Student: Which surface of the target does this nanobody cover?

Tutor: It covers a patch of strands, helices and loops on a bacterial pyridoxamine 5'-phosphate oxidase N-terminal domain-containing protein. All structures and binding effects here are computed predictions, not measurements.

Student: The target sequence is: MIDEAVRAVLAQEGSAAFVTQGPGGPHLVATWQSYLRVLDDATLAFPAGGYRKTEENLRAGSPVQMILGAKEPRASGYRLSGRAELQADTPIHAELKQRFPWCRAAVVLHVTQVEKVLG

The starting nanobody is: EVQLVESGGGVVQPGGSLRLSCAASGFTVRNSYLYWYRQAAGIERELIASIYDDGSTDYVDSVKGRFTISRDNSENTMYLQMNSLRAEDTGLYYCARTEFGSTYFADGEIYWGQGTLVTVSS

The predicted pose of the binder on its target:
Amino acid sequence: MIDEAVRAVLAQEGSAAFVTQGPGGPHLVATWQSYLRVLDDATLAFPAGGYRKTEENLRAGSPVQMILGAKEPRASGYRLSGRAELQADTPIHAELKQRFPWCRAAVVLHVTQVEKVLG
Amino acid sequence: EVQLVESGGGVVQPGGSLRLSCAASGFTVRNSYLYWYRQAAGIERELIASIYDDGSTDYVDSVKGRFTISRDNSENTMYLQMNSLRAEDTGLYYCARTEFGSTYFADGEIYWGQGTLVTVSS
């Protein structure tokens, strides 16, 4: 559940690193917290442009774990777990492409677990 | 320093044409993703045209067939040819640039020009 505490972390700028699994093992990439769009209490979307192995892993059904964090106003951090899909030519892709013209697809992360990992 | 300077805006009648220019400095247009946005009064900027490093282009439906984005690598300049202009095309037109993306980090800092005004009146 993406509640007010998680949303407060997302309101602070920082990198959001996440891992997927593929044939070569785990693959770690990142986005910015300010790029994540909260669609509802269990769903985030963010732009994909240059990801390659990450996209292959997602299309193959890989789980996702993502770390979020903020130092202000007080240090806090969360691990989000779930599964993601890539959406092209959908309303959310169109919205992201306006802000991020390099966006080739929306990553839509369906969150199944939120763990407080700092604070 | 990356700079983008638009020119070519003005007042035209419906059905008219304008050619906007975007002069670039601090980077080469050949190695960039380039865009035109427009902003009508009271609304957010809208992406209307893109040109990518491989020369492929993309347009929103409202301008397809009427507007053409292009670049001239020898002049380090991007263009927007606007034909069959309509009153709804009135607004500030911005050129913009992003770097190529990374396969490990979603980043695409956008650099904006100052804008050039297009008015389609009557």

Numbering runs sequentially along each chain, without an antibody scheme. The opening round puts leucine in place of Gly101 and valine in place of Tyr104, both in the binder's CDR3. What happens?

Tutor: Gly101 has no steady target contact, while Tyr104 rests against target His27 and shares a backbone hydrogen bond with target Ala30. The pair is predicted to be strongly advantageous and becomes the running best. Val104 keeps that bond and meets target Val29, Leu101 finds no stable partner, and binder Tyr33 and Asp53 gain contacts with target Arg104. Some other contacts disappear, and neither mutation can be credited alone.

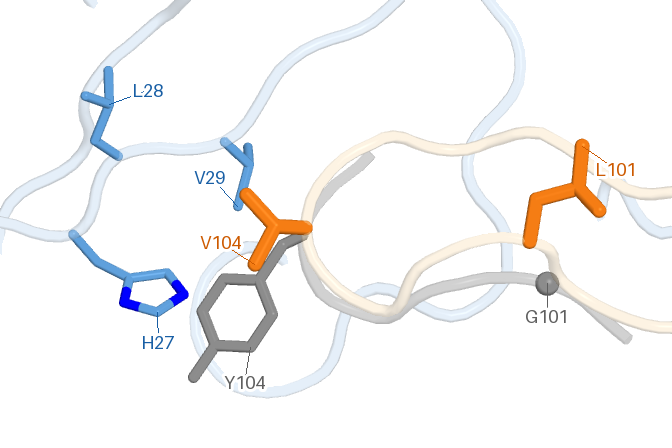
Leucine in place of Gly101 and valine in place of Tyr104, with old side chains gray, new ones orange, and target His27, Leu28 and Val29 blue. Here and below, any dashes link polar atoms that lie close in one sampled model; the description keeps to bonds found in a majority of the models.

Student: What about aspartate in place of Phe105, also in CDR3?

Tutor: The ring nestles against target Ser15, Ala30, Thr31 and Trp32. Replacing it is predicted to be severely damaging. No reliable pose emerges, probably because a small, charged group cannot fill a site suited to a nonpolar ring.

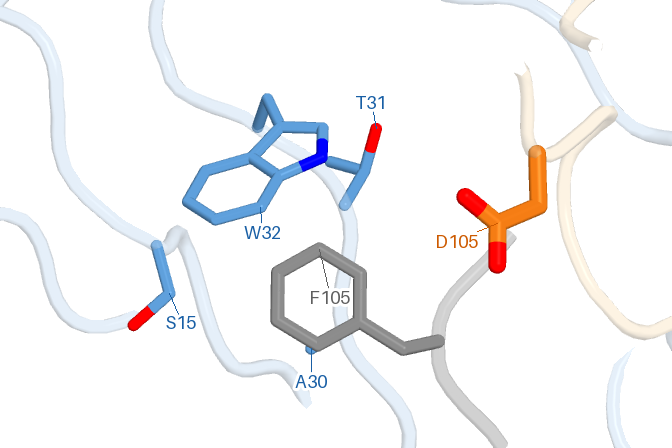
Aspartate in place of Phe105, overlaid on the earlier pose beside target Ser15, Ala30, Thr31 and Trp32.

Student: And threonine in place of Ile110, further along that loop?

Tutor: Ile110 leans on target Pro101. This mutation is predicted to be tolerated, with no clear change, and is not kept. Threonine only grazes the proline, suggesting that this contact contributes little.

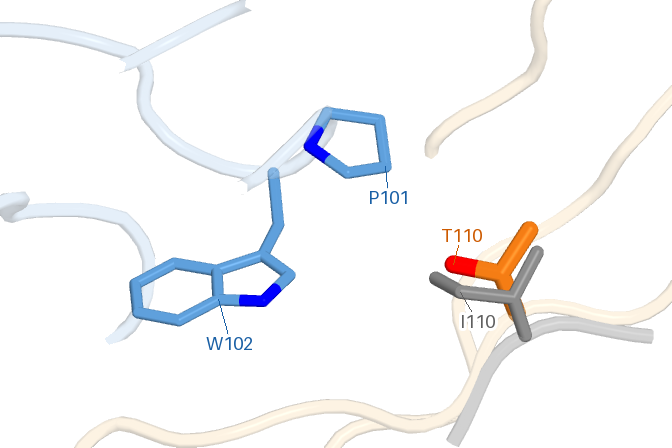
Threonine in place of Ile110, near target Pro101 and Trp102.

Student: How does CDR3 fare with tryptophan in place of Phe100 and serine in place of Phe105?

Tutor: Phe100 covers target Gly49, Gly50 and Trp102, and Phe105 occupies its site by target Trp32. Together the mutations are predicted to be highly damaging, leaving no dependable pose. Losing the Phe105 ring again could explain this, though tryptophan's share is unknown.

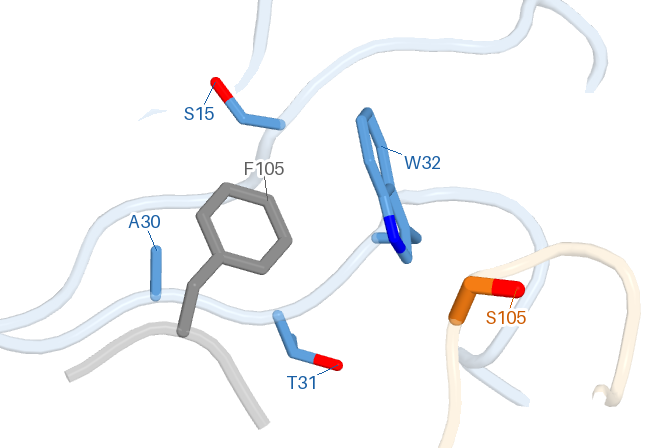
Serine in place of Phe105, overlaid on the earlier pose beside target Ser15, Ala30, Thr31 and Trp32.

Student: What does isoleucine in place of Tyr35 do in the binder's CDR1?

Tutor: That tyrosine lies against target Pro101 and hydrogen-bonds to the backbone of target Trp102. Isoleucine is predicted to be severely damaging, and the binder's placement becomes uncertain. A shorter, branched side chain presumably replaces neither the flat ring nor its hydroxyl.

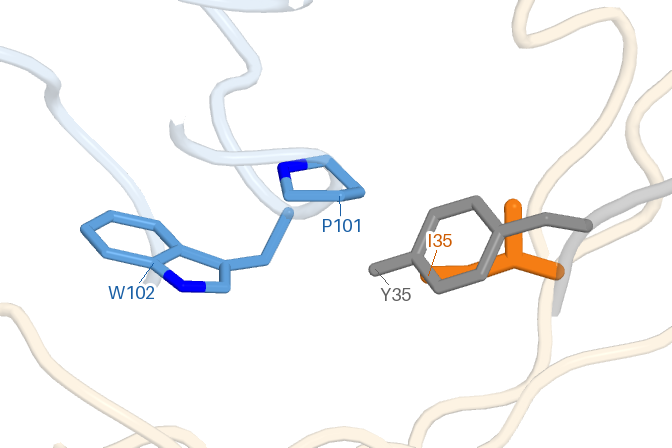
Isoleucine in place of binder Tyr35, near target Pro101 and Trp102.

Student: Suppose the binder has tyrosine in place of Ser56 in CDR2 and glycine in place of Asp107 in CDR3?

Tutor: Ser56 hydrogen-bonds to target Arg104, and Asp107 to target Trp32 and Tyr35. This round is predicted to be heavily damaging. Tyr56 makes no lasting contact, and Gly107 offers only a backbone bond to target Tyr35. Both positions lose side-chain hydrogen bonds, so either could be responsible.

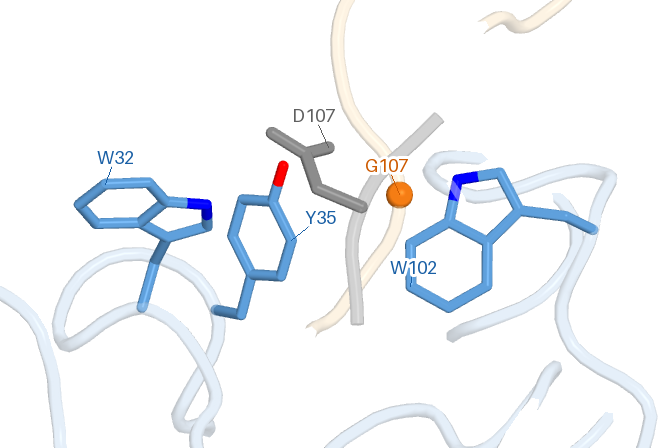
Glycine in place of Asp107, near target Trp32, Tyr35 and Trp102.

Student: What about tryptophan in place of binder Tyr35, with isoleucine in place of Phe105?

Tutor: The tyrosine contacts target Pro101 and Trp102, and the phenylalanine contacts target Ser15 and Ala30 through Trp32. The combination is predicted to be very damaging, with no trustworthy pose. Hydrophobic character alone seems insufficient at one or both sites, where shape may also matter.

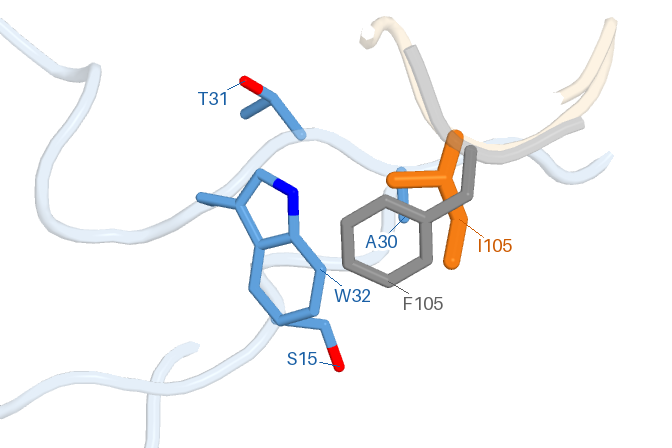
Isoleucine in place of Phe105, with target Ser15, Ala30, Thr31 and Trp32.

Student: And glutamate in place of both Asp58 in CDR2 and Phe105 in CDR3?

Tutor: Asp58 forms a salt bridge with target Lys97, close to the like-charged target Asp89, while Phe105 sits against target Trp32 and its neighbours. The result is predicted to be severely damaging. There is no reliable pose to inspect, but an acid at 105 is the likelier cause, given the aspartate result.

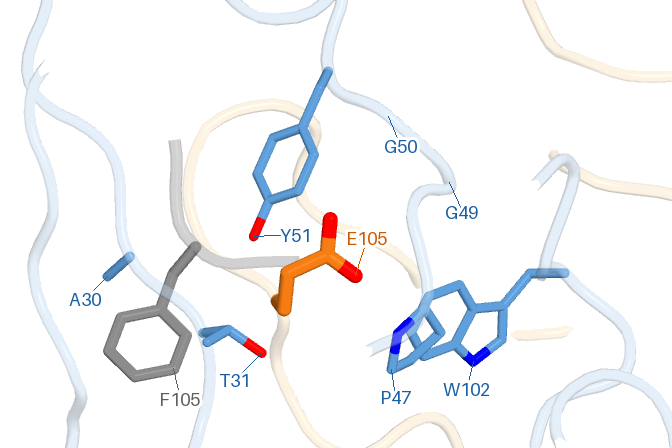
Glutamate in place of Phe105, with target residues including Ala30, Thr31, Tyr51 and Trp102.

Student: What follows from aspartate in place of Tyr33 in CDR1 and leucine in place of Thr98 in CDR3?

Tutor: Both original residues touch target Trp102. Tyr33 also meets target Arg104 and hydrogen-bonds to the backbone of target Gly50. Changing both is predicted to be greatly damaging, and no convincing pose remains. Disturbed packing around that tryptophan is a plausible cause.

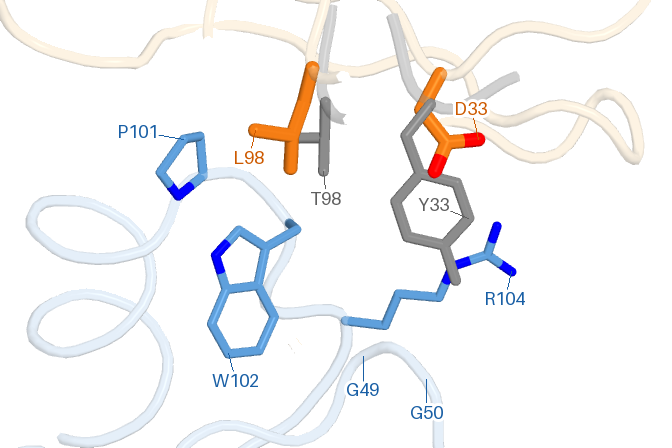
Aspartate in place of Tyr33 and leucine in place of Thr98, with target Gly50, Trp102 and Arg104.

Student: What if leucine in place of Thr98 comes with glutamine in place of Phe100?

Tutor: Both binder residues rest on target Trp102, with Phe100 also covering target Gly49 and Gly50. This pairing is predicted to be damaging. Leu98 still reaches the tryptophan, but Gln100 has no steady partner, and binder Tyr33 and Asp53 lose contacts with target Arg104. The cost may lie in that wider loosening, which cannot be assigned to either mutation.

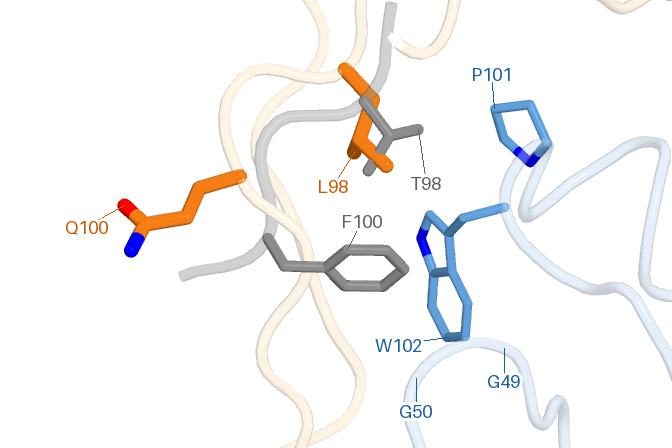
Leucine in place of Thr98 and glutamine in place of Phe100, near target Gly49, Gly50 and Trp102.

Student: And valine in place of binder Tyr33, alone?

Tutor: The tyrosine spans target Gly50, Trp102 and Arg104. Valine is predicted to be damaging. It holds none of those contacts, probably because it is too short, and new contacts elsewhere apparently fail to compensate.

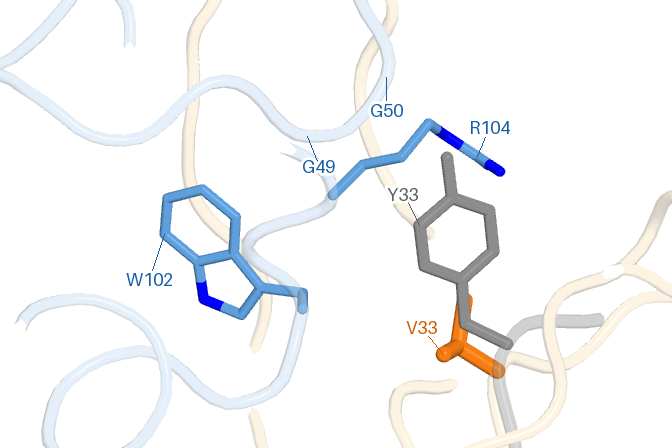
Valine in place of Tyr33, near target Gly50, Trp102 and Arg104.

Student: How about phenylalanine in place of Val104 in CDR3?

Tutor: Val104 touches target Val29 and pairs with the backbone of target Ala30. The mutation is predicted to be damaging. Phe104 loses that backbone bond and settles against target Ser15, Ala30, Thr31 and Trp32, the usual partners of binder Phe105. That suggests an unfavorable shift of the loop.

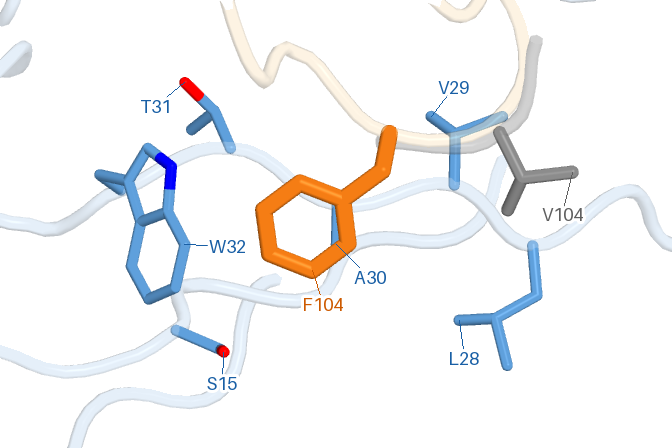
Phenylalanine in place of Val104, near target Ser15 and Leu28 through Trp32.

Student: What does aspartate in place of Ser56 do in CDR2?

Tutor: Serine hydrogen-bonds to target Arg104. Aspartate is predicted to be advantageous and joins the running best. The contact becomes a salt bridge, and the matched charges likely outweigh the loss of the bridge between binder Asp58 and target Lys97.

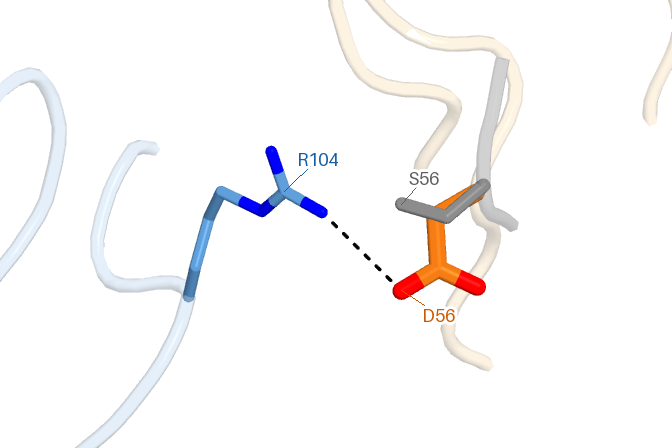
Aspartate in place of Ser56, beside target Arg104.

Student: What about glutamate in place of Asp53 in CDR2, with aspartate in place of Ala106 in CDR3?

Tutor: Asp53 pairs with target Arg104. Ala106 touches target Tyr51 and Trp102 and bonds to the backbone of target Ala30. The mutations are predicted to be tolerated, essentially neutral, so the running best stands. Glu53 bridges target Arg52 and Arg104, while Asp106 trades the Ala30 bond for bonds to the backbone of target Gly49 and Gly50. Those gains may be offset by the cost of burying charge.

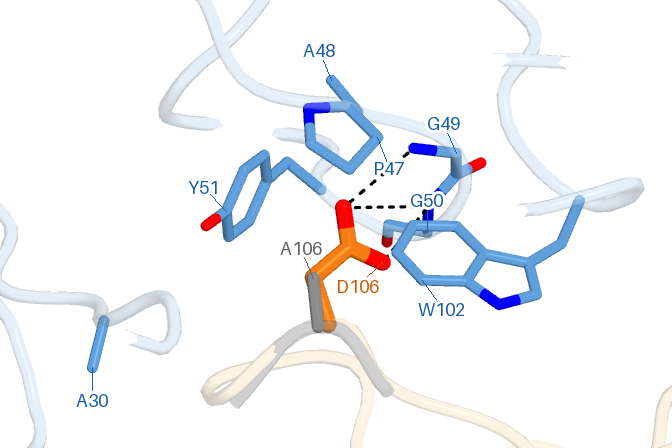
Aspartate in place of Ala106, near target Ala30, Gly49, Gly50, Tyr51 and Trp102.

Student: And aspartate in place of Tyr52, in CDR2?

Tutor: This tyrosine hydrogen-bonds to target Lys97 and lies along target Arg104. The swap is predicted to be damaging. Asp52 engages neither, and binder Tyr33 and Tyr35 lose contacts with target Trp102. A complementary charge seems little use without the reach of the ring.

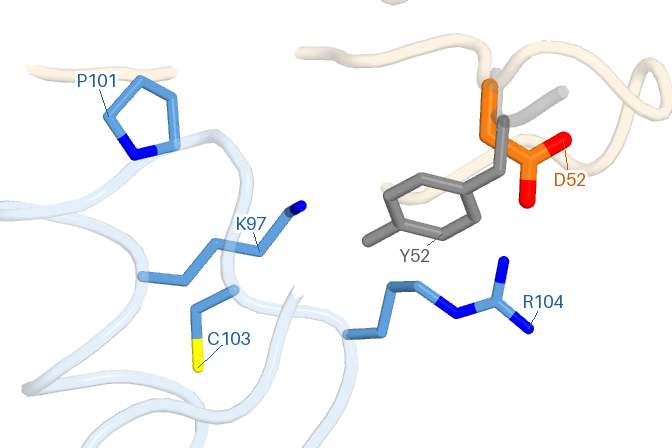
Aspartate in place of Tyr52, near target Lys97 and Arg104.

Student: What happens with glutamate in place of Asp107 in CDR3?

Tutor: Aspartate hydrogen-bonds to target Trp32 and Tyr35. Glutamate is predicted to be tolerated, making no real difference, and is not carried forward. Both bonds persist, so the site appears to accept either length of acid.

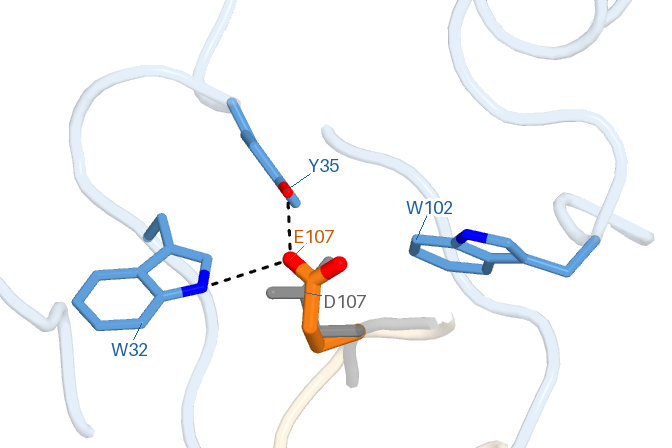
Glutamate in place of Asp107, near target Trp32, Tyr35 and Trp102.

Student: How about leucine in place of Phe100 and tyrosine in place of Val104 in that loop?

Tutor: Phe100 now touches target Gly49 and Trp102, while Val104 contacts target Val29 and Ala30. This round is predicted to be advantageous and gives the new running best. Tyr104, the starting residue, rests on target His27 and keeps the backbone bond that phenylalanine loses. Leu100 has no steady contact, but binder Leu101 gains target Gly49, and binder Asp58 regains its salt bridge as Asp53 loses its own. The loop may sit better overall, though the two mutations' effects cannot be separated.

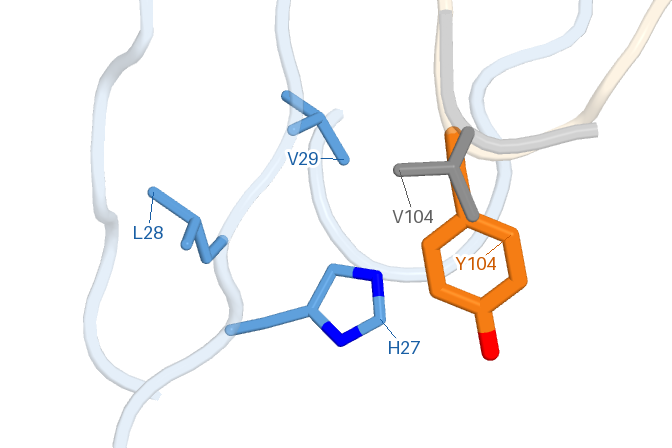
Tyrosine in place of Val104, near target His27, Leu28 and Val29.

Student: And isoleucine in place of Leu101 with proline in place of Ala106, both in CDR3?

Tutor: Leu101 now covers target Gly49, Gly50 and Trp102. Ala106 bonds through its backbone to target Ala30 and Thr31 and touches target Tyr51 and Trp102. The pair is predicted to be tolerated, with no net effect, and is not kept. Ile101 loses steady contact, and Pro106, which has no backbone NH, makes neither bond but fits against target Gly50, Tyr51 and Trp102. Proline's rigidity might compensate, but the contacts alone do not explain the tie.

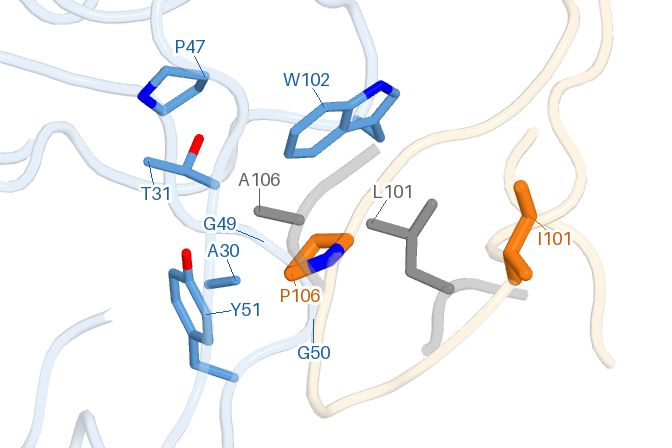
Isoleucine in place of Leu101 and proline in place of Ala106, near target Ala30, Gly50, Tyr51 and Trp102.

Student: Which design ranks highest overall?

Tutor: The one with aspartate in place of Ser56 and leucine in place of both Phe100 and Gly101. Relative to the start, this combination is predicted to be strongly advantageous, with a confidently modelled interface. Its sequence is: EVQLVESGGGVVQPGGSLRLSCAASGFTVRNSYLYWYRQAAGIERELIASIYDDGDTDYVDSVKGRFTISRDNSENTMYLQMNSLRAEDTGLYYCARTELLSTYFADGEIYWGQGTLVTVSS

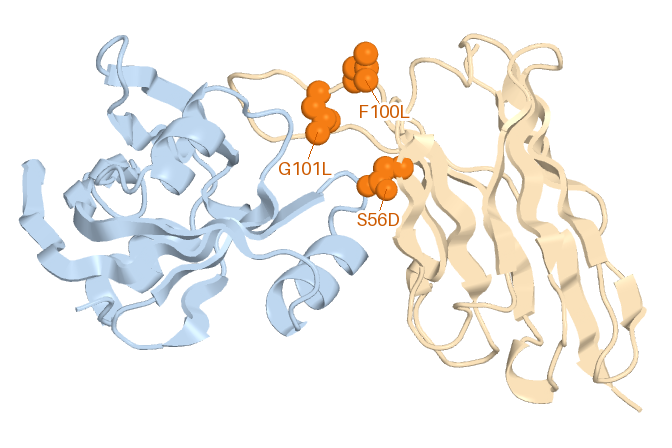
The whole final complex, with the target pale blue, the binder pale orange, and side chains that differ from the start as orange spheres.

Student: So what does this target want from a binder?

Tutor: The predictions favor a set of aromatic binder residues: Phe105 beside target Trp32, Tyr33 and Tyr35 around target Pro101 and Trp102, and Tyr52 reaching target Lys97 and Arg104. They also favor well-placed acids, at binder position 56 for target Arg104 and at 107 for target Trp32 and Tyr35. Binder position 104 does best with a residue that keeps the backbone bond to target Ala30, as tyrosine and valine do, while 106 and 110 appear more forgiving. The predictions argue against shrinking the key aromatic residues or replacing them with acids, even next to a positive charge on the target.